Designing an antibody Fv against bacterial ThiS

The target is the bacterial thiamine biosynthesis protein ThiS: MEIRINGREERRKACSIAELVAGRGLTAGSLIVEHNGRIIKQDDWGEVMLGQGDVLEMLNFVGGG

The starting binder is an antibody Fv, with heavy-chain and light-chain variable domains: VH: QVQLVQSGAEVKKTGSSVKVSCKASGYNFGINTVHWVRQAPGQALEWMGHFNLFINRTKYNDKFKGRVTLTVDRSMSTAYMELSSLRSEDTAMYYCKTQRGGGVYWGQGTMVTVSS VL: DIVMTQSPDSLAVSLGERATINCKSSQSLLYSGNGRRQLTWYQQKPGQPPKLLIYWASTRASGVPDRFSGSGSGTDFTLTISSLQAEDVAVYYCQNYYDGRYTFGQGTKVEIK

Predicted complex (target, then binder):
């Protein structure tokens, strides 16, 4: 499927928000995810499956590096 | 292959506890939520609770709150459901379930029979 | 508290005929963040765990025959088997997701008339 993450299009296999976050090496922490214009609670990330044309905005995953 | 393999059938007396295991393989156990669902003979499916491994949090059906404890052993890729103060009404098939990569996967079920 | 109500409780249909199962939720549980209705249909045969048929109210899972279709909106949802086969004898459940919880309908038993 093709999805847009922080303004950049990516091709990915079917996955949940939780799987996407983990696959990018991120932890839940203070990370905020907006999916198709709506903030999704961390408790729901495992149940929200991504589909073709979805738009994600991921905020505040800044590391010290 | 994603697979959930549950522990064997249990026969228990009222007032005791049971702990059912659910061993996961074929995916990264630490990411996906494990749900527990039971079904009494001839009855509907009933959600008991879940363990969200990614954020390390549990949520329970209020019907079972206080009697159900969900835990995991990450090194063994195994989820556990413990039900205490067993009653005859707790006789049921107990399932673990997870969702991964667009797929839904159920364990084979664990029959728990509670008698006095 | 969300209640999922299926109708009928049991249904007898001749081979090759259409079976229709309804599911009504006490409130809309559409998970609006992804625009997809969080309604799932399962098939369960005796002695087996449930098998996924339909997710997002109308999307067939991989390997599910074309005769199975889901529809509906708001609080009212339908599973249709367009031409009942012998292997379709089972109990069918709708399931909703809301705020970390699953809620199941009471089930609909489908039999051959």
């Amino acid at each position: 499927m093709e999805i847009r993450i922080n303004g950049r299009e990516e091709r990915r296999k079917a996955c949940s928000i939780a799987e996407l976050v983990a696959g990018r090496g991120l932890t839940a922490g203070s990370l905020i995810v907006e999916h198709n214009g709506r903030i999704i609670k961390q408790d729901d990330w495992g149940e929200v499956m991504l589909g073709q044309g979805d738009v994600l905005e991921m905020l505040n995953f800044v590391g010290g590096g | 292959q994603v697979q959930l393999v549950q522990s064997g059938a249990e026969v228990k007396k009222t007032g005791s506890s049971v702990k059912v295991s659910c061993k996961a393989s074929g995916y990264n156990f630490g990411i996906n939520t494990v749900h527990w669902v039971r079904q009494a003979p001839g009855q509907a499916l009933e959600w008991m609770g879940h363990f969200n491994l990614f954020i390390n949090r549990t949520k329970y059906n209020d019907k079972f709150k206080g009697r159900v404890t969900l835990t995991v052993d990450r090194s063994m890729s195994t989820a556990y459901m413990e039900l205490s103060s067993l009653r005859s009404e707790d006789t049921a098939m107990y399932y673990c379930k997870t969702q991964r990569g667009g797929g839904v996967y159920w364990g084979q079920g664990t029959m728990v029979t509670v008698s006095s | 508290d969300i209640v999922m109500t299926q109708s009928p409780d049991s249904l007898a249909v001749s081979l090759g005929e259409r079976a229709t199962i309804n599911c009504k939720s006490s409130q809309s549980l559409l998970y609006s963040g992804n625009g997809r209705r969080q309604l799932t249909w399962y098939q369960q045969k005796p002695g087996q765990p449930p098998k996924l048929l339909i997710y997002w109210a109308s999307t067939r899972a991989s390997g599910v025959p074309d005769r199975f279709s889901g529809s509906g909106s708001g609080t009212d949802f339908t599973l249709t088997i367009s031409s009942l086969q012998a292997e379709d004898v089972a109990v069918y459940y709708c399931q909703n997701y809301y705020d970390g919880r699953y809620t199941f309908g009471q089930g609909t038993k489908v039999e051959i008339k």

Residues are numbered sequentially along each chain, not by an antibody scheme. The site on the target takes in a helix bearing Ala18, Glu19, Val21 and Ala22, an acidic helical stretch from Gln42 to Glu47, and neighbouring loop residues such as Ile40, Lys41, Met49 and Asp54. At the start, the heavy-chain loops lie against both helical segments, while the light-chain loops reach from Ile40 across to Asp54.

All structures and binding effects here are computed, and none is measured. Each step makes a swap in the best design so far, which we call the parent.

Step 1. How does light-chain G33Q, in CDR-L1, fare against the target compared with the parent? Prediction: it fares about equally. Gly33 only brushes the target's Asn36 and Arg38, whereas glutamine packs against target Asp44 and hydrogen-bonds to it. Heavy-chain Phe54 also picks up target Thr27. Asp44 already has partners in light-chain Tyr31 and Tyr97, so another may add little. The parent stays.

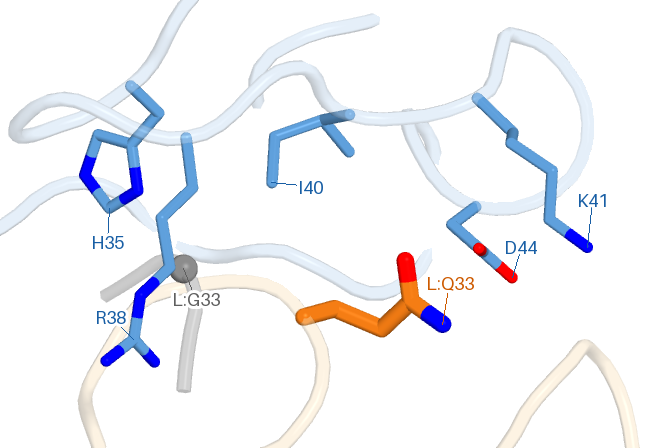
Light-chain G33Q near target Arg38, Ile40 and Asp44, with the old side chain in gray, the new one in orange and target residues in blue. Only one of the repeated predictions is pictured each time, with dashes for its possible hydrogen bonds; only those that persist from model to model count as bonds in the text.

Step 2. Is heavy-chain K97D, at the base of CDR-H3, worth pursuing for binding? Prediction: no, it binds far worse. Lys97 has only glancing contact with target Glu47, yet with aspartate the model finds no reliable placement for the complex. Reversing a charge near an acidic surface may cause repulsion, or it may unsettle the loop. We have no trustworthy new contacts to decide between these, and we keep lysine.

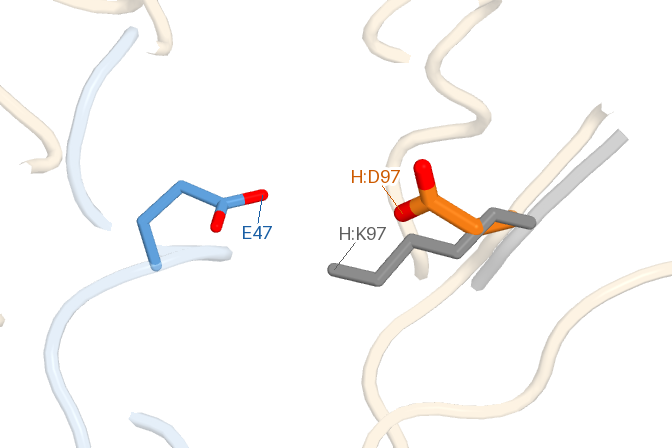
Heavy-chain K97D, shown with target Glu47.

Step 3. Should heavy-chain G102V, further along CDR-H3, bind worse than the parent? Prediction: no, it should bind about the same. Glycine and valine both just graze the target's Ala14 and Met49. There seems to be room for a side chain, but valine makes no firm contact with it. The swap is not kept.

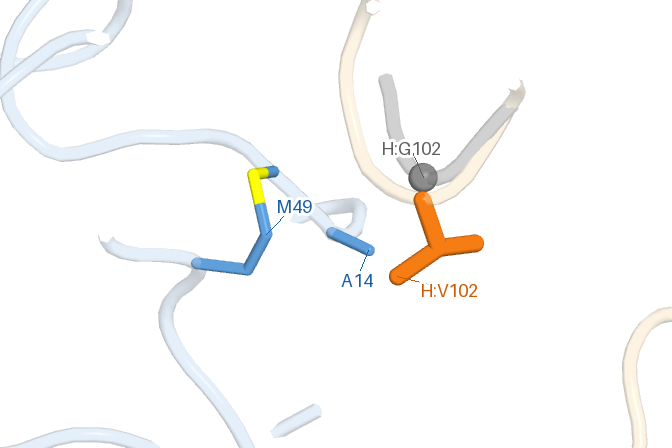
Heavy-chain G102V beside target Ala14 and Met49.

Step 4. How does heavy-chain I55Y, in CDR-H2, compare with the parent? Prediction: it fares far worse. Ile55 rests against the target's Gln42 and Asp43, and with tyrosine there is no dependable model of the bound state. A long, rigid ring plausibly cannot fit where a compact aliphatic side chain does, though we cannot point to a particular clash. Isoleucine remains.

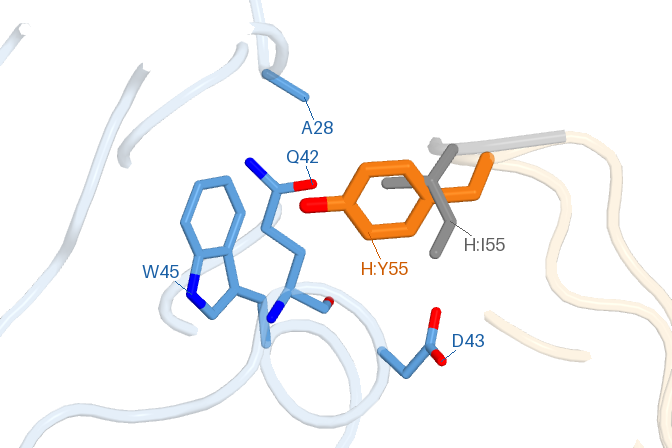
Heavy-chain I55Y among target Ala28, Gln42, Asp43 and Trp45.

Step 5. Is heavy-chain R100K, in CDR-H3, worth taking further? Prediction: yes, it binds better. Both side chains are positive, and both make only marginal contact with target Glu19. The differences lie elsewhere: heavy-chain Gln99 hydrogen-bonds to the backbone of target Gly46, heavy-chain Phe54 meets target Thr27, and heavy-chain Lys59 moves near the like charge of target Lys41. Lysine may let the loop settle differently, but its own contacts do not explain the gain. This variant becomes the parent.

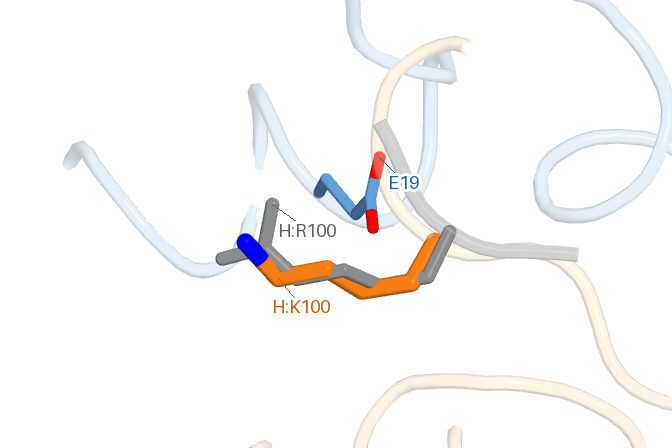
Heavy-chain R100K next to target Glu19.

Step 6. Should we expect heavy-chain I31L, in CDR-H1, to bind worse than the parent? Prediction: yes, far worse. Isoleucine lies along the target helix at Ala18, Glu19 and Ala22, while leucine holds only Ala22. The contacts of heavy-chain Phe54 with target Thr27 and heavy-chain Gln99 with target Gly46 also go. These isomers differ in where they branch, which suggests that this surface reads shape as well as hydrophobicity. We keep isoleucine.

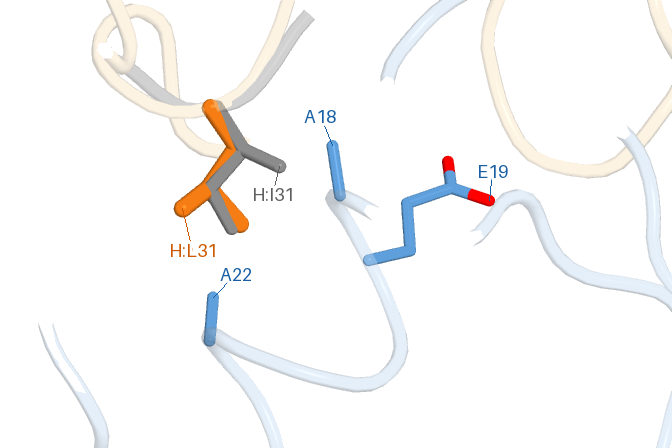
Heavy-chain I31L against target Ala18, Glu19 and Ala22.

Step 7. How does heavy-chain I55H, back in CDR-H2, fare against the parent? Prediction: it fares far worse. Histidine packs against target Gln42 and Trp45 and hydrogen-bonds to the Gln42 backbone, but gives up isoleucine's contact with Asp43. Heavy-chain Arg57 replaces Lys59 in a salt bridge to target Asp43, and Lys59 leaves target Lys41. Heavy-chain Lys100 gains a bridge to target Glu19, while Phe54 loses target Thr27. Together with tyrosine, this suggests that a ring here disturbs the fit in a way new polar bonds cannot repay. The parent stands.

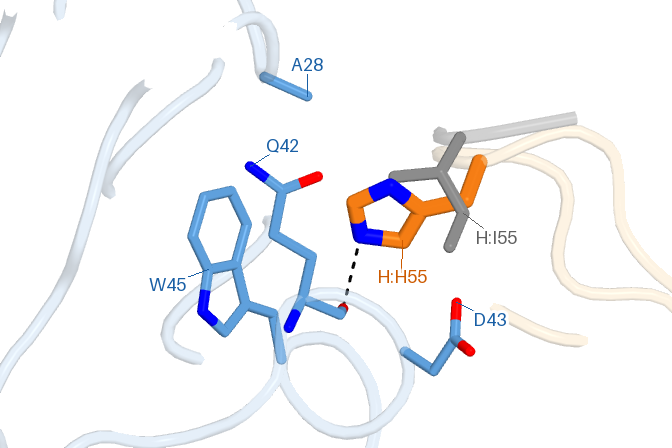
Heavy-chain I55H with target Gln42, Asp43 and Trp45.

Step 8. Is heavy-chain F54W, also in CDR-H2, worth pursuing? Prediction: no, it binds far worse. Phe54 sits in a largely hydrophobic patch formed by target Val21, Ala22, Thr27, Ala28 and Trp45. Tryptophan keeps most of these, trading Thr27 for Ala18, and heavy-chain Lys59 moves away from target Lys41. The contacts alone do not account for so large a drop; perhaps the bigger ring fits only with strain. The swap is dropped.

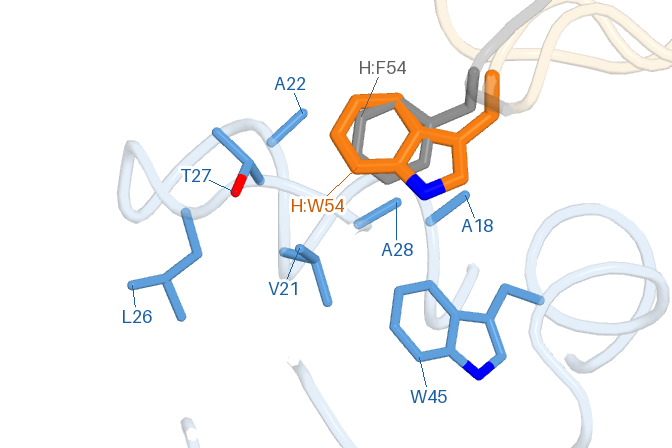
Heavy-chain F54W near target Ala18, Val21, Ala22, Thr27, Ala28 and Trp45.

Step 9. Should heavy-chain F54V, at the same position, bind worse than the parent? Prediction: yes, far worse. Of phenylalanine's partners, valine retains only target Trp45. Heavy-chain Ile31 also loses target Ala18, although light-chain Asn34 gains packing against target Asn36. A short, branched side chain probably reaches too little of the way into the patch. Phenylalanine stays.

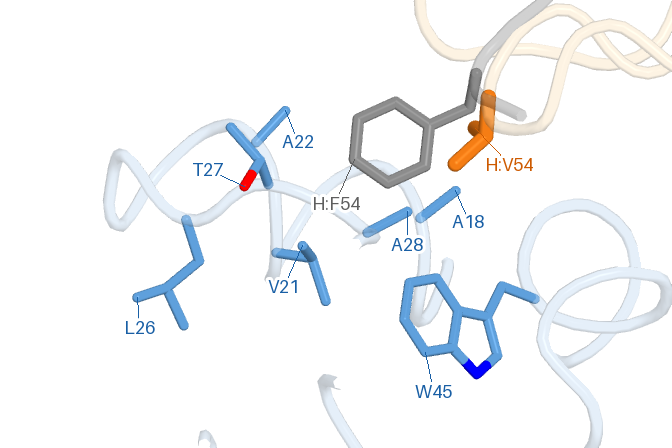
Heavy-chain F54V facing target Val21, Ala22, Ala28 and Trp45.

Step 10. How does light-chain Y102L, in CDR-L3, compare with the parent? Prediction: it fares about equally. The tyrosine packs against target Glu47 and hydrogen-bonds to it, while leucine makes no lasting contact. Meanwhile heavy-chain Lys100 forms a salt bridge with target Glu19, and heavy-chain Phe54 loses target Thr27. The new bridge may compensate, or Glu47 may have enough other partners to spare this one. The parent is unchanged.

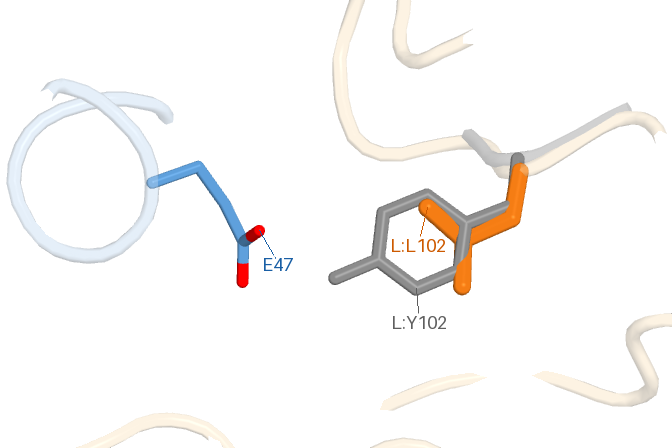
Light-chain Y102L beside target Glu47.

Step 11. Is light-chain G33A, in CDR-L1, worth pursuing? Prediction: not for binding, which is essentially unchanged. In this parent, Gly33 skims target His35, Arg38 and Ile40, and alanine skims only Arg38 and Ile40. Heavy-chain Gln99 gains a hydrogen bond to the backbone of target Glu47, and heavy-chain Phe54 loses target Thr27. As with glutamine, the position behaves like a tolerant edge of the interface. Glycine stays.

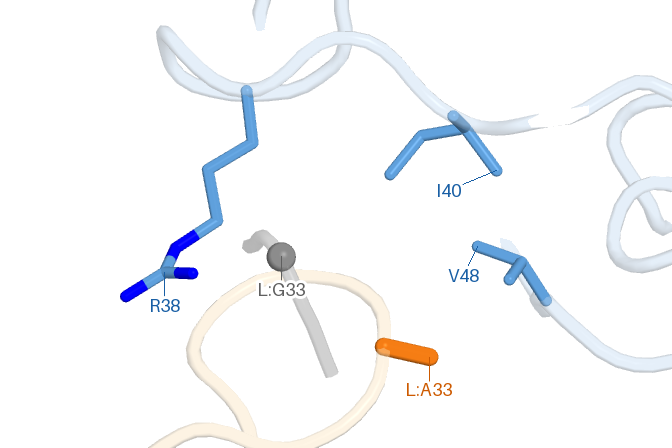
Light-chain G33A near target Arg38, Ile40 and Val48.

Step 12. Should heavy-chain G102Y, in CDR-H3, bind worse than the parent? Prediction: no, it should bind better. Where glycine hardly meets the target, tyrosine lies against Ala14, Met49 and Leu50 and hydrogen-bonds to the Leu50 backbone. Heavy-chain Gln99 loses its bond to target Gly46, and heavy-chain Lys59 is no longer close to target Lys41. The ring apparently covers a nonpolar surface that valine was too short to use, with a polar tip suited to the exposed backbone. This is the new parent.

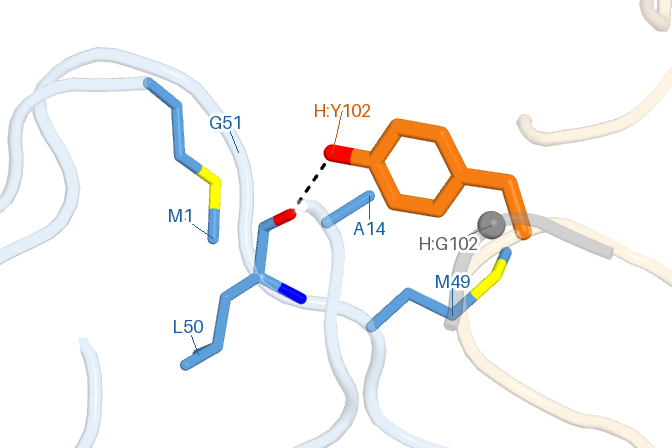
Heavy-chain G102Y with target Ala14, Met49, Leu50 and Gly51.

Step 13. How does heavy-chain G101D, next door in CDR-H3, fare against the parent? Prediction: it fares far worse. Gly101 uses its backbone to hydrogen-bond to target Glu19. Aspartate preserves that bond but places its own negative charge close to the glutamate, and heavy-chain Asn32 stops packing against Glu19. Repulsion is the likely cause, though losing glycine's flexibility could contribute. We keep glycine.

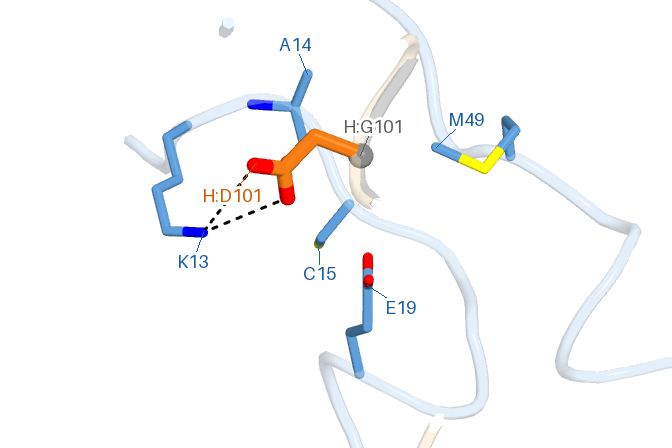
Heavy-chain G101D near target Lys13, Ala14, Glu19 and Met49.

Step 14. Is heavy-chain Q99R, again in CDR-H3, worth taking further? Prediction: yes, it binds better. Glutamine packs against target Met49, and arginine keeps that contact while adding a salt bridge to target Glu47. It seems to suit both neighbours, offering its aliphatic stem to the methionine and its positive tip to the glutamate. The variant becomes the parent.

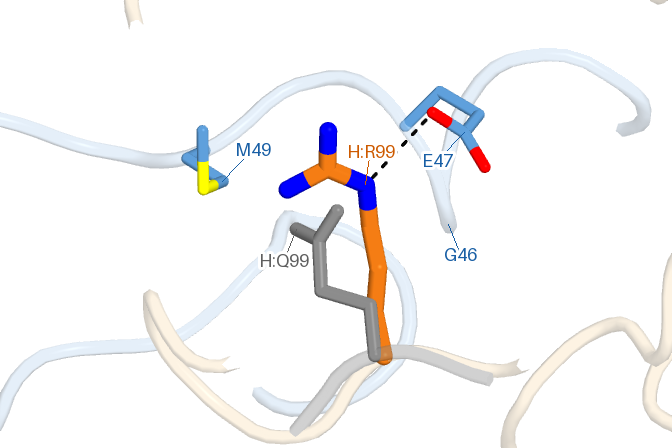
Heavy-chain Q99R with target Gly46, Glu47 and Met49.

Step 15. Should heavy-chain F54M, in CDR-H2, bind worse than the parent? Prediction: no, about the same. Methionine keeps target Trp45 and adds Ala18, but lets go of Val21, Ala22, Thr27 and Ala28. Valine gave up those residues too, in an earlier parent, so their loss alone is unlikely to explain its drop. Methionine's length and flexibility may let it fill the space without tryptophan's bulk. With no gain, phenylalanine remains.

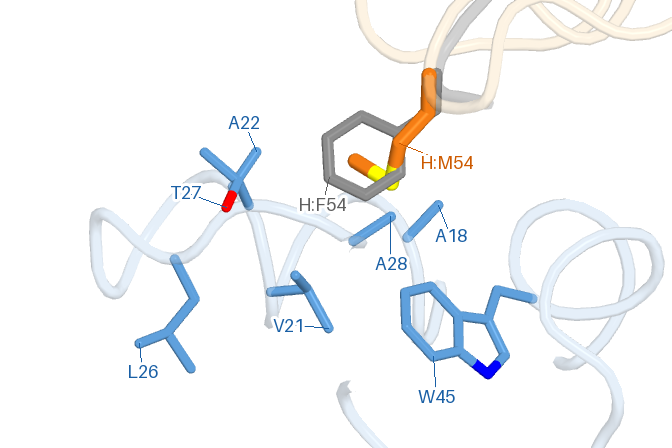
Heavy-chain F54M among target Ala18, Val21, Ala22 and Trp45.

Step 16. How does heavy-chain Y102Q, in CDR-H3, compare with the parent? Prediction: it fares worse. Glutamine still touches target Ala14 and Met49, but loses both the packing and the backbone hydrogen bond at Leu50. Light-chain Tyr55 also loses target Met49, and light-chain Trp56 loses target Leu50. The tyrosine ring therefore seems to support a cluster of contacts spanning both chains, and we keep it.

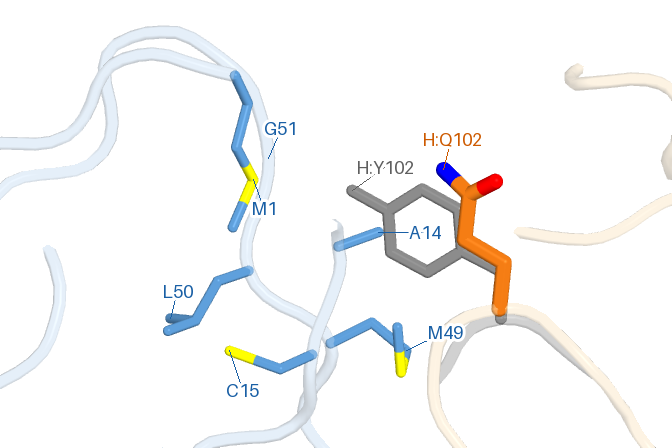
Heavy-chain Y102Q beside target Ala14, Met49, Leu50 and Gly51.

The best design overall comes from step 14 and carries heavy-chain Q99R/R100K/G102Y, all in CDR-H3. It is predicted to bind far better than the start, with a confidently modelled interface.

Its sequence is: VH: QVQLVQSGAEVKKTGSSVKVSCKASGYNFGINTVHWVRQAPGQALEWMGHFNLFINRTKYNDKFKGRVTLTVDRSMSTAYMELSSLRSEDTAMYYCKTRKGYGVYWGQGTMVTVSS VL: DIVMTQSPDSLAVSLGERATINCKSSQSLLYSGNGRRQLTWYQQKPGQPPKLLIYWASTRASGVPDRFSGSGSGTDFTLTISSLQAEDVAVYYCQNYYDGRYTFGQGTKVEIK

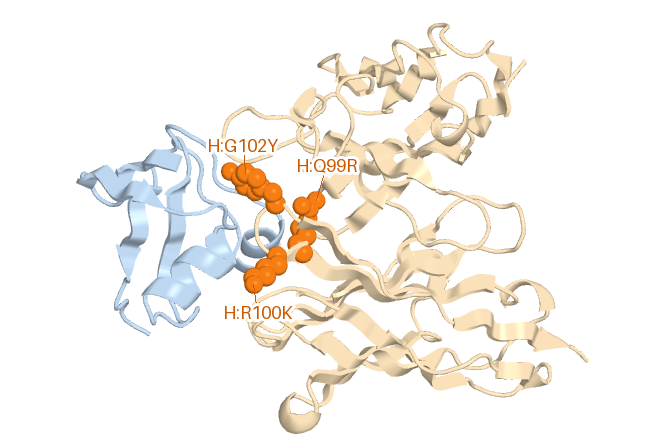
The whole final complex, with the target in pale blue, the binder in pale orange and the side chains that differ from the start as orange spheres.

What, then, does this target want from a binder? The predictions favor closely fitted hydrophobic side chains against its helical segments. Heavy-chain Ile31 suits Ala18, Glu19 and Ala22, and heavy-chain Ile55 suits Gln42 and Asp43. Heavy-chain position 54 does best with phenylalanine or methionine against Trp45. In CDR-H3, they favor arginine at 99 to pair with target Glu47, lysine over arginine at 100 for reasons that remain unclear, and tyrosine at 102 to cover target Ala14, Met49 and Leu50.

In the final model, light-chain Tyr97, Asp99 and Arg36 add polar contacts to target Asp44, Lys41 and Asp54 respectively, though no step tests them. Light-chain positions 33 and 102 tolerate the swaps tried without a predicted gain.

The predictions argue against aspartate at heavy-chain 97 or 101, near the target's glutamates, and against leucine at heavy-chain 31, tyrosine or histidine at 55, and tryptophan or valine at 54. Throughout, they favor matching shape and charge over simply adding hydrogen bonds.